Q: The target is a PqqD family peptide modification chaperone from an unclassified Sphingomonas: MFVRSPSALWTELDGQFMLMNIENGSYYEMAGIGGAIWQMLETPQSEAELIEAILSRYDVERDQCTRDVRAFLDKLVATHVVTEQPDSAGTTAPPAG

The starting nanobody, numbered sequentially along its chain, is: DVQLVESGGGLVQPGGSLRLSCAASGRTSDIVFMGWFRQAPGKAREFVVAILGNEITEDAVSLEGRFTISRDNAKNTVYLQINSLRPEDTAVYYCASAIRSGRRGYYVVGRNLYWGQGTLVTVSS

The two are predicted to dock like this:
């Protein structure tokens, strides 16, 4: 699961997101699919959920979308504006009921 | 393309107040972020408060409402009002800014903030 970090400040202007990491002072701009991903991360999302949402909204190939989403999320995690949390989507136990 | 000059630092007694100023020049019409950070001796730099777009952000450190940011758009200047100063507020206070690039796309475009030289605030009895 990926979640926004509390260290990330952001605003939206003209369909573009401006994002600032208050821990290291880095500034980022993102739009289009990157902005859509940022909006979806208002709630915790898995990589798979992000990929499927992008594929349903945009005319992109699955393999390219998968690579681009993974690269984008890795960048957001490396800059500390998003954190990756343990994903319970792993099927370690069947549902009891 | 943005230059930032802080002023207003100095020596104050506990309980006192200071008003810091940060004047911006250069590409001021493209500014999207102006804010304050501080760095105490031996500590990492920390965020205090900022204006991003037209919204005032809350501080990431509990400062108990003692720090207030304001902006004078005609002068391209932001102010940090610091009230009820305590010894732990001793730090170099930095102004920081970001400007829009105007680029479009879906990828992240990373940039460093523009920083002033800092202004020292010392709170001592």
């Amino acid at each position: 699961m990926f979640v926004r970090s509390p260290s990330a400040l952001w605003t939206e202007l003209d369909g573009q997101f401006m994002l600032m990491n208050i821990e290291n002072g880095s500034y980022y701009e993102m739009a289009g699919i990157g902005g859509a991903i940022w909006q979806m991360l208002e709630t915790p999302q898995s990589e798979a959920e992000l990929i499927e949402a992008i594929l349903s909204r945009y005319d992109v190939e699955r393999d390219q979308c998968t690579r681009d989403v993974r690269a984008f999320l890795d960048k957001l995690v490396a800059t500390h504006v998003v954190t990756e949390q343990p994903d319970s989507a792993g099927t370690t136990a069947p549902p009891a009921g | 393309d943005v230059q930032l000059v802080e002023s207003g630092g100095g020596l104050v007694q506990p309980g006192g107040s200071l008003r810091l100023s940060c004047a911006a020049s250069g590409r001021t019409s493209d500014i999207v972020f102006m804010g304050w950070f501080r760095q105490a001796p031996g500590k990492a730099r920390e965020f205090v408060v900022a204006i991003l777009g037209n919204e005032i952000t809350e501080d990431a450190v509990s400062l108990e409402g003692r720090f207030t940011i304001s902006r004078d758009n005609a002068k391209n200047t932001v102010y940090l009002q610091i009230n009820s100063l305590r010894p732990e507020d001793t730090a170099v206070y930095y102004c920081a800014s970001a400007i829009r690039s105007g680029r479009r796309g879906y990828y992240v475009v990373g940039r460093n903030l523009y920083w002033g030289q800092g202004t020292l605030v010392t709170v001592s009895s």

A: All structures and binding changes here are computed predictions, not laboratory measurements.

Q: How do the binder replacements L52→V and V108→F alter the interaction?

A: They leave the predicted interaction about the same. In CDR2, valine keeps leucine's contacts with target L9, W10 and T11. In CDR3, phenylalanine reaches beyond target F72 and K75 to Y28, M30, L76 and T79. The wider contact brings no evident benefit, and the starting design remains the parent sequence.

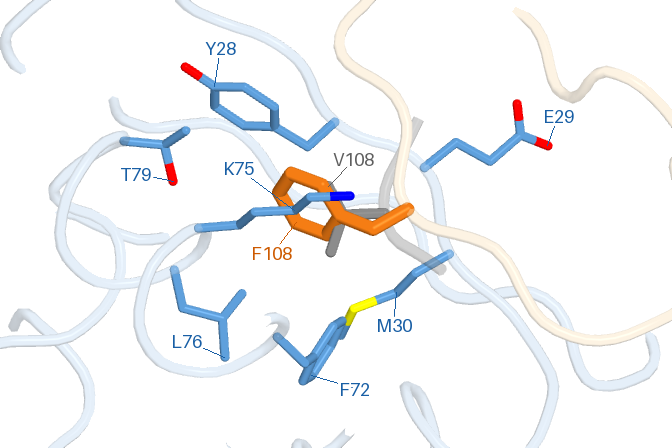
V108→F near target Y28, F72 and K75, with the old side chain gray, the new one orange and target residues blue. These views use one predicted model apiece and draw its polar contacts as dashes; a bond that most other predictions lack is treated as absent in the text.

Q: Are L52→Q, G102→N and R111→T likely to hurt?

A: Yes, predicted binding is weaker. The binder cannot be placed reliably, so its new contacts are unknown. Glutamine adds polarity at a packing position, and threonine removes a long CDR3 side chain that rests on target Y27. Either could matter, as could losing flexible G102, although it has no steady contact.

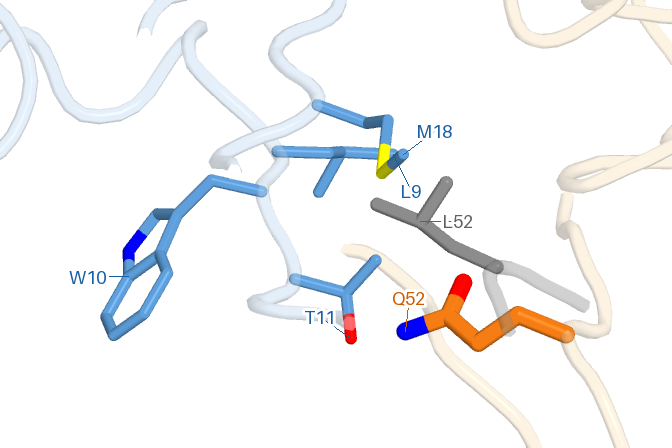
L52→Q, laid onto the parent's pose, beside target L9, W10 and T11.

Q: Is the design with R103→K and G105→H a stronger binder?

A: No, it is expected to bind about as well, and neither CDR3 replacement is kept. Lysine preserves the backbone hydrogen bond to target Q16. Histidine turns a glancing contact with target A31 into a bond between backbones, without apparent gain.

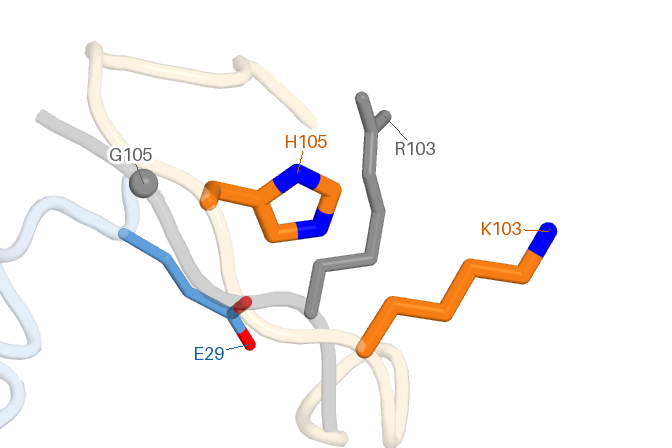
G105→H and R103→K with target E29.

Q: Is binding better after L52→N, Y106→P and G110→E, or not?

A: Not better; the prediction is essentially unchanged, so the parent sequence stays. Asparagine retains target T11 but loses L9 and W10, which binder F33 picks up. Proline only grazes target G32 and I33, where tyrosine packs, while glutamate settles against target Y28. Losses and gains may cancel.

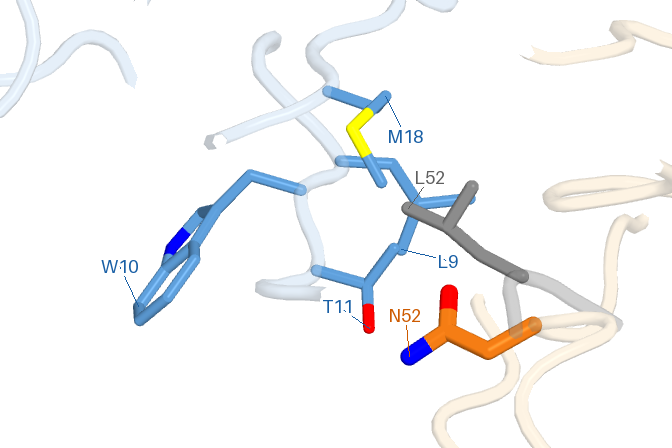
L52→N beside target L9, W10 and T11.

Q: Does Y107→F lose or gain affinity relative to the parent sequence?

A: Neither, by prediction, and it is not kept. The CDR3 tyrosine only brushes target E29 and M30 in this parent. Phenylalanine, lacking the hydroxyl, lies against target F72, a reasonable aromatic pairing that makes little difference.

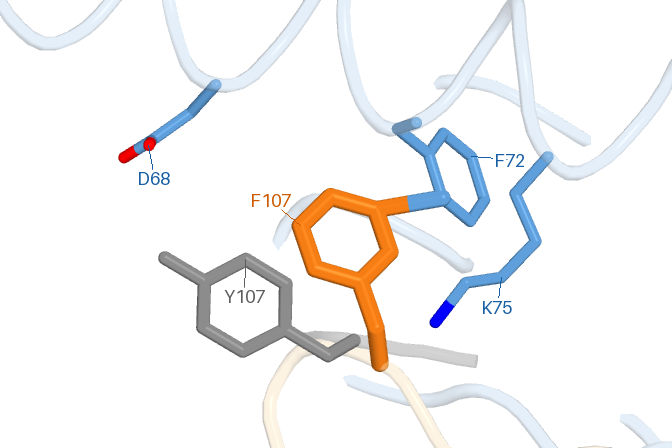
Y107→F near target D68, F72 and K75.

Q: What does L113→F do to the interaction?

A: It enhances the predicted interaction, and this design becomes the parent sequence. This CDR3 position keeps its packing on target M20, G25 and Y27 and its backbone bond to G25, and now reaches I22 and S26. Binder I99 also gains a backbone hydrogen bond to target Y27. The broader ring probably covers this largely nonpolar patch more fully.

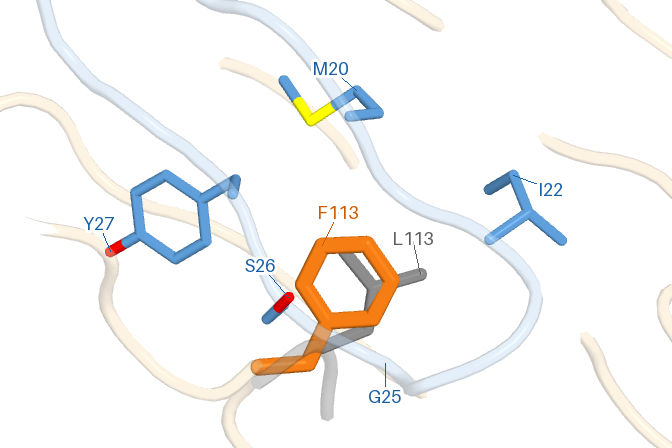
L113→F against target M20, I22, G25, S26 and Y27.

Q: Would F33→Y with I56→R hurt binding?

A: Yes, predicted binding falls sharply. In CDR1, tyrosine holds target M20 but loses I22, perhaps because its hydroxyl suits that greasy surface poorly. In CDR2, arginine makes a new hydrogen bond to the backbone of target W10, yet binder L52 and T57 both lose target L9. Neither replacement can be blamed alone.

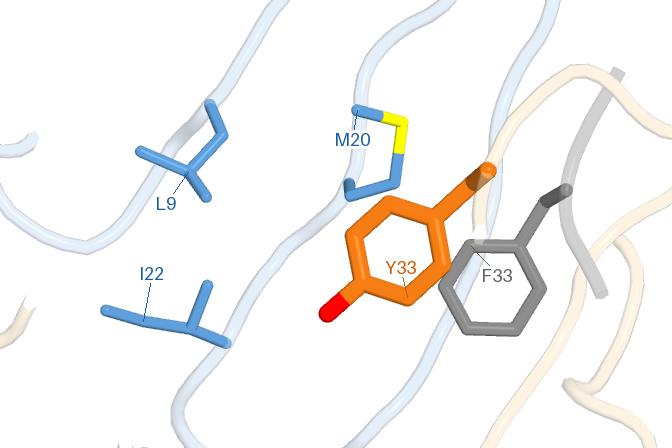
F33→Y beside target L9, M20 and I22.

Q: Do L52→G and G105→F make a stronger binder?

A: No, a far weaker one in the prediction, with no dependable bound arrangement. Glycine removes the side chain covering target L9, W10, T11 and M20, while phenylalanine adds bulk where CDR3 skims target A31 and G32. Lost packing, crowding or both could be responsible.

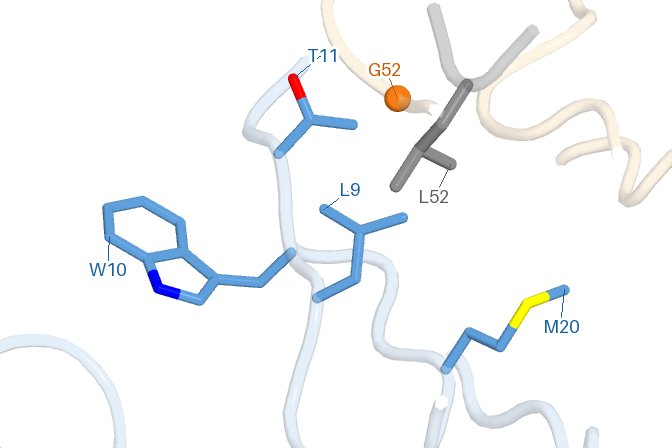
L52→G with target L9, W10, T11 and M20.

Q: Is binding better after I99→V, R104→S and Y107→I?

A: No, it is predicted to be worse. In this parent, binder Y107 nestles among target helix residues I33, G34, I37, D68 and F72, and isoleucine gives up that site. Valine loses the backbone bond to target Y27, while position 104 makes little contact either way. The missing ring is a plausible cause, though not an isolated one.

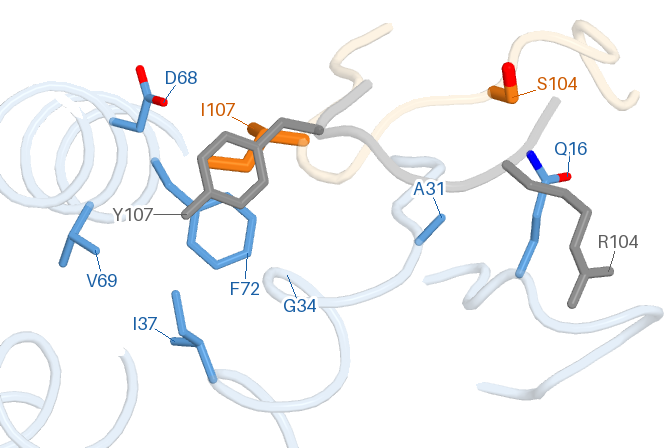
Y107→I and R104→S with target Q16, A31, I37 and F72.

Q: Is affinity lost or gained with V109→I and G110→E?

A: Predicted affinity is gained, and both enter the parent sequence. The old CDR3 residues hardly meet the target. Now isoleucine bonds backbone to backbone with target E29, and glutamate packs against target Y28, possibly steadying the loop along that strand. G110→E also appears in an earlier neutral combination, so its own share is uncertain.

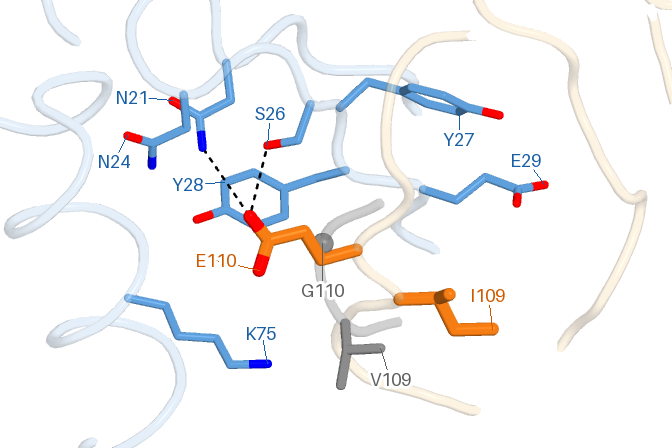
G110→E and V109→I near target Y27, Y28, E29 and K75.

Q: How do Y107→F and R111→G change the interaction?

A: The computed interaction is greatly diminished. Phenylalanine packs on the target's helices, whereas tyrosine makes only light contact in this parent. Glycine keeps the backbone bond to target Y27 but forfeits arginine's packing there and its salt bridge to target E29. Since Y107→F alone is neutral in the starting design, losing arginine seems the likelier cause.

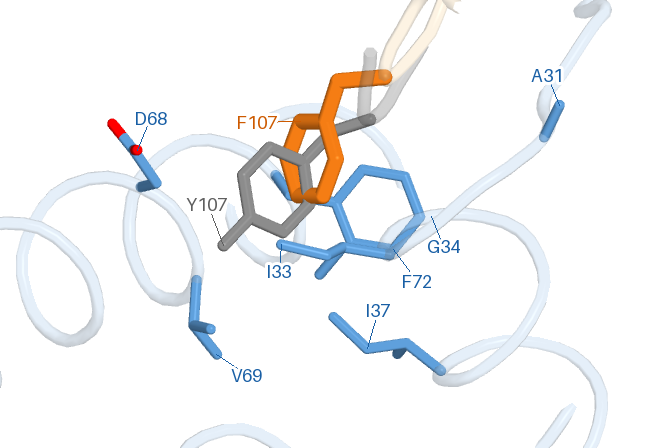
Y107→F among target I33, I37, D68 and F72.

Q: Is E58→R likely to hurt?

A: No, the modelled interaction stays about the same, and the parent sequence is retained. The charge reverses, but neither side chain at this CDR2 position steadily contacts the target.

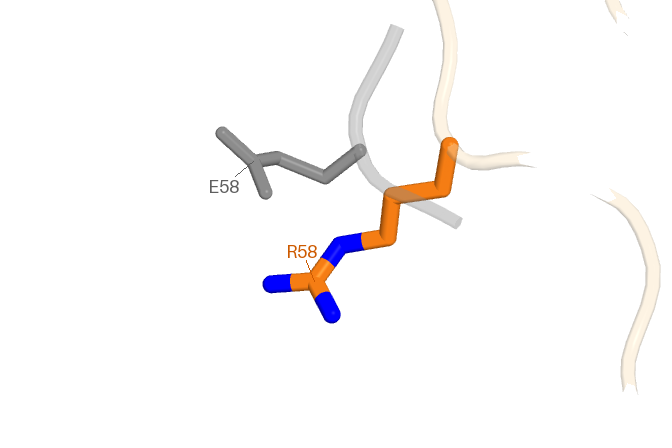
E58→R, with no target residue close enough to be drawn.

Q: Does combining E58→R, Y107→F and N112→Y give a stronger binder?

A: No, it is predicted to be weaker. Position 58 remains out of contact, phenylalanine again meets the target's helices, and position 112 in CDR3 only skims the target before and after. Binder F33 and F113 both lose target I22. The bulky Y112 may disturb neighboring packing, but it is not examined alone.

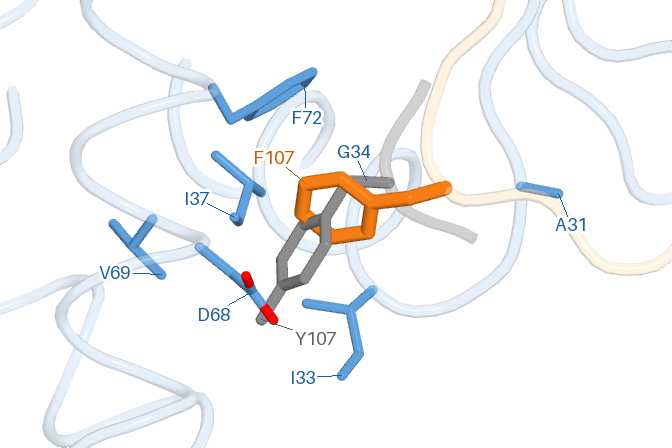
Y107→F beside target I33, G34, I37 and F72.

Q: Is binding better after E58→R, R100→M and Y106→K, or not?

A: Far better in the prediction, and all three join the parent sequence. Methionine gives up a salt bridge with target D14 and packs against L13, D14 and M18, where arginine packs only on M18. Lysine turns a faint contact into packing on target I33 and backbone bonds with I33 and G34. R58 still has no steady contact, so the CDR3 pair probably accounts for the gain, in unknown proportions.

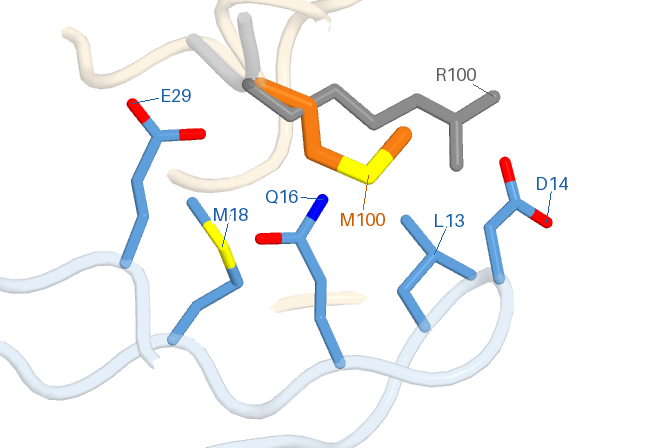
R100→M with target L13, D14 and M18.

Q: Does S101→N lose or gain affinity?

A: It loses predicted affinity. Asparagine keeps both the backbone and side-chain hydrogen bonds to target E29 and adds packing there. However, binder R104 loses target D14 and A31, and binder R111 loses a hydrogen bond to target Y27. The larger side chain may shift the surrounding CDR3 loop.

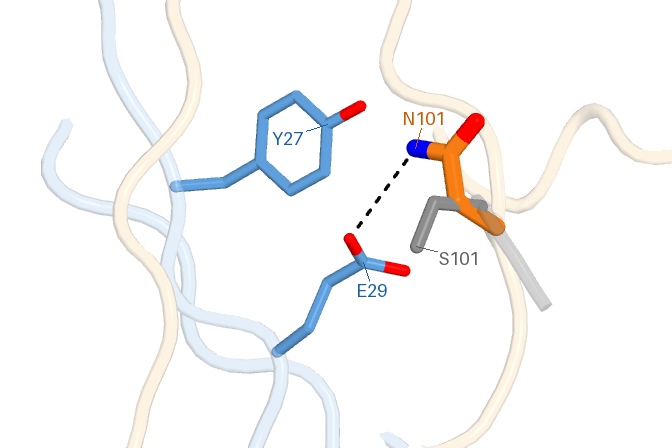
S101→N beside target Y27 and E29.

Q: How does Y107→D alter the interaction?

A: The predicted interaction is much diminished. Tyrosine here lies against target I33, G34, I37, D68, V69 and F72. Aspartate leaves them for target G32 and a backbone bond with A31. A short, charged side chain presumably cannot cover this mostly hydrophobic site, and target D68 may repel it.

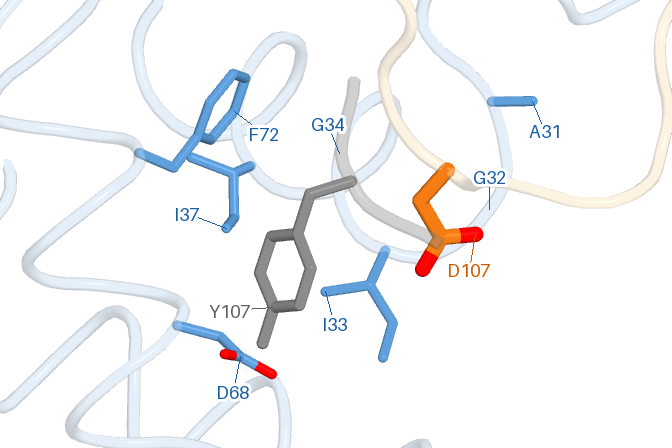
Y107→D with target A31, I33, I37, D68 and F72.

Q: Is F33→W likely to harm binding?

A: Yes, the expected loss is large. Tryptophan still touches target M20 and I22, but binder L52 loses target L9 and M20. As with tyrosine at this position, a group larger than phenylalanine may displace the adjacent CDR2.

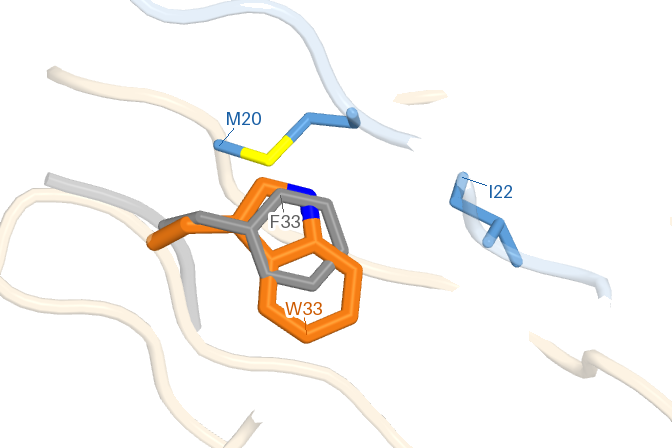
F33→W against target M20 and I22.

Q: Is the E110→K design a stronger binder?

A: No, it is predicted to be far weaker. Both side chains pack on target Y28, so that contact does not explain the drop. Lysine may be repelled by nearby target K75. Farther away, the binder also loses contacts with target L13 and D14.

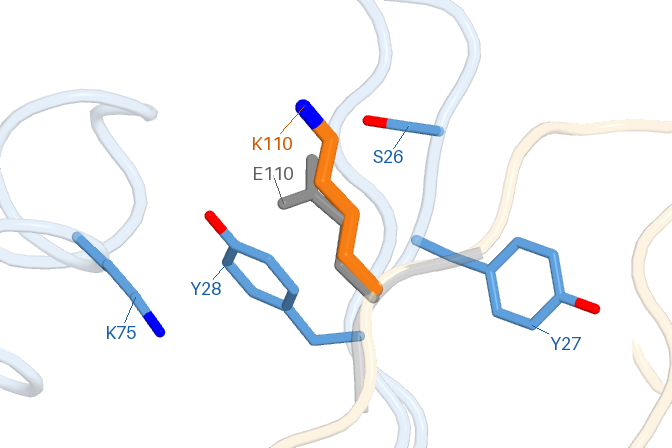
E110→K near target S26, Y27, Y28 and K75.

Q: Which design is best overall?

A: The one carrying E58→R, R100→M, Y106→K, V109→I, G110→E and L113→F. It has a confidently modelled interface and is predicted to bind far better than the start: DVQLVESGGGLVQPGGSLRLSCAASGRTSDIVFMGWFRQAPGKAREFVVAILGNEITRDAVSLEGRFTISRDNAKNTVYLQINSLRPEDTAVYYCASAIMSGRRGKYVIERNFYWGQGTLVTVSS

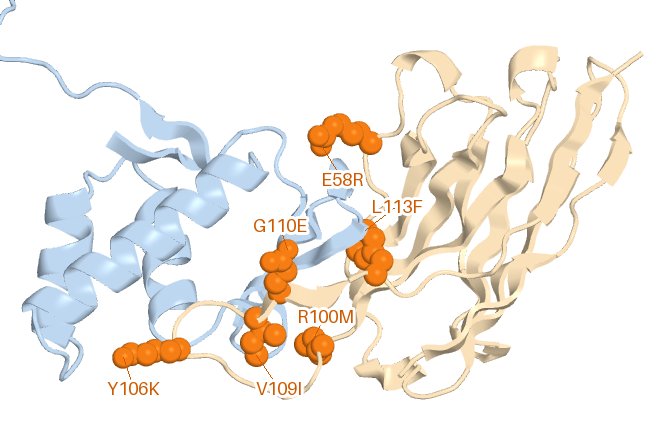
The final complex, with the target pale blue, the binder pale orange and the changed side chains as orange spheres.

Q: What does this target want from a binder?

A: The predictions favor a CDR3 whose backbone pairs with target G25, Y27 and E29, through binder positions 113, 111 and 109. Along that stretch they prefer phenylalanine at 113, glutamate over lysine at 110, and probably arginine at 111, which both packs and forms a salt bridge. Elsewhere in the loop they favor small serine at 101, an aromatic ring at 107 against the target's helices, and nonpolar M100 together with K106.

Outside CDR3, they favor phenylalanine at binder position 33, over target M20 and I22. Leucine at 52 covers target L9 to T11, although designs with valine or asparagine there hold level.

They disfavor tryptophan at 33, asparagine at 101, aspartate at 107 and lysine at 110. Less certainly, because these come with other replacements, they also disfavor tyrosine at 33, glycine or glutamine at 52, isoleucine at 107 and shortening R111. Extra contacts alone do not ensure a better prediction, especially when neighboring residues lose theirs.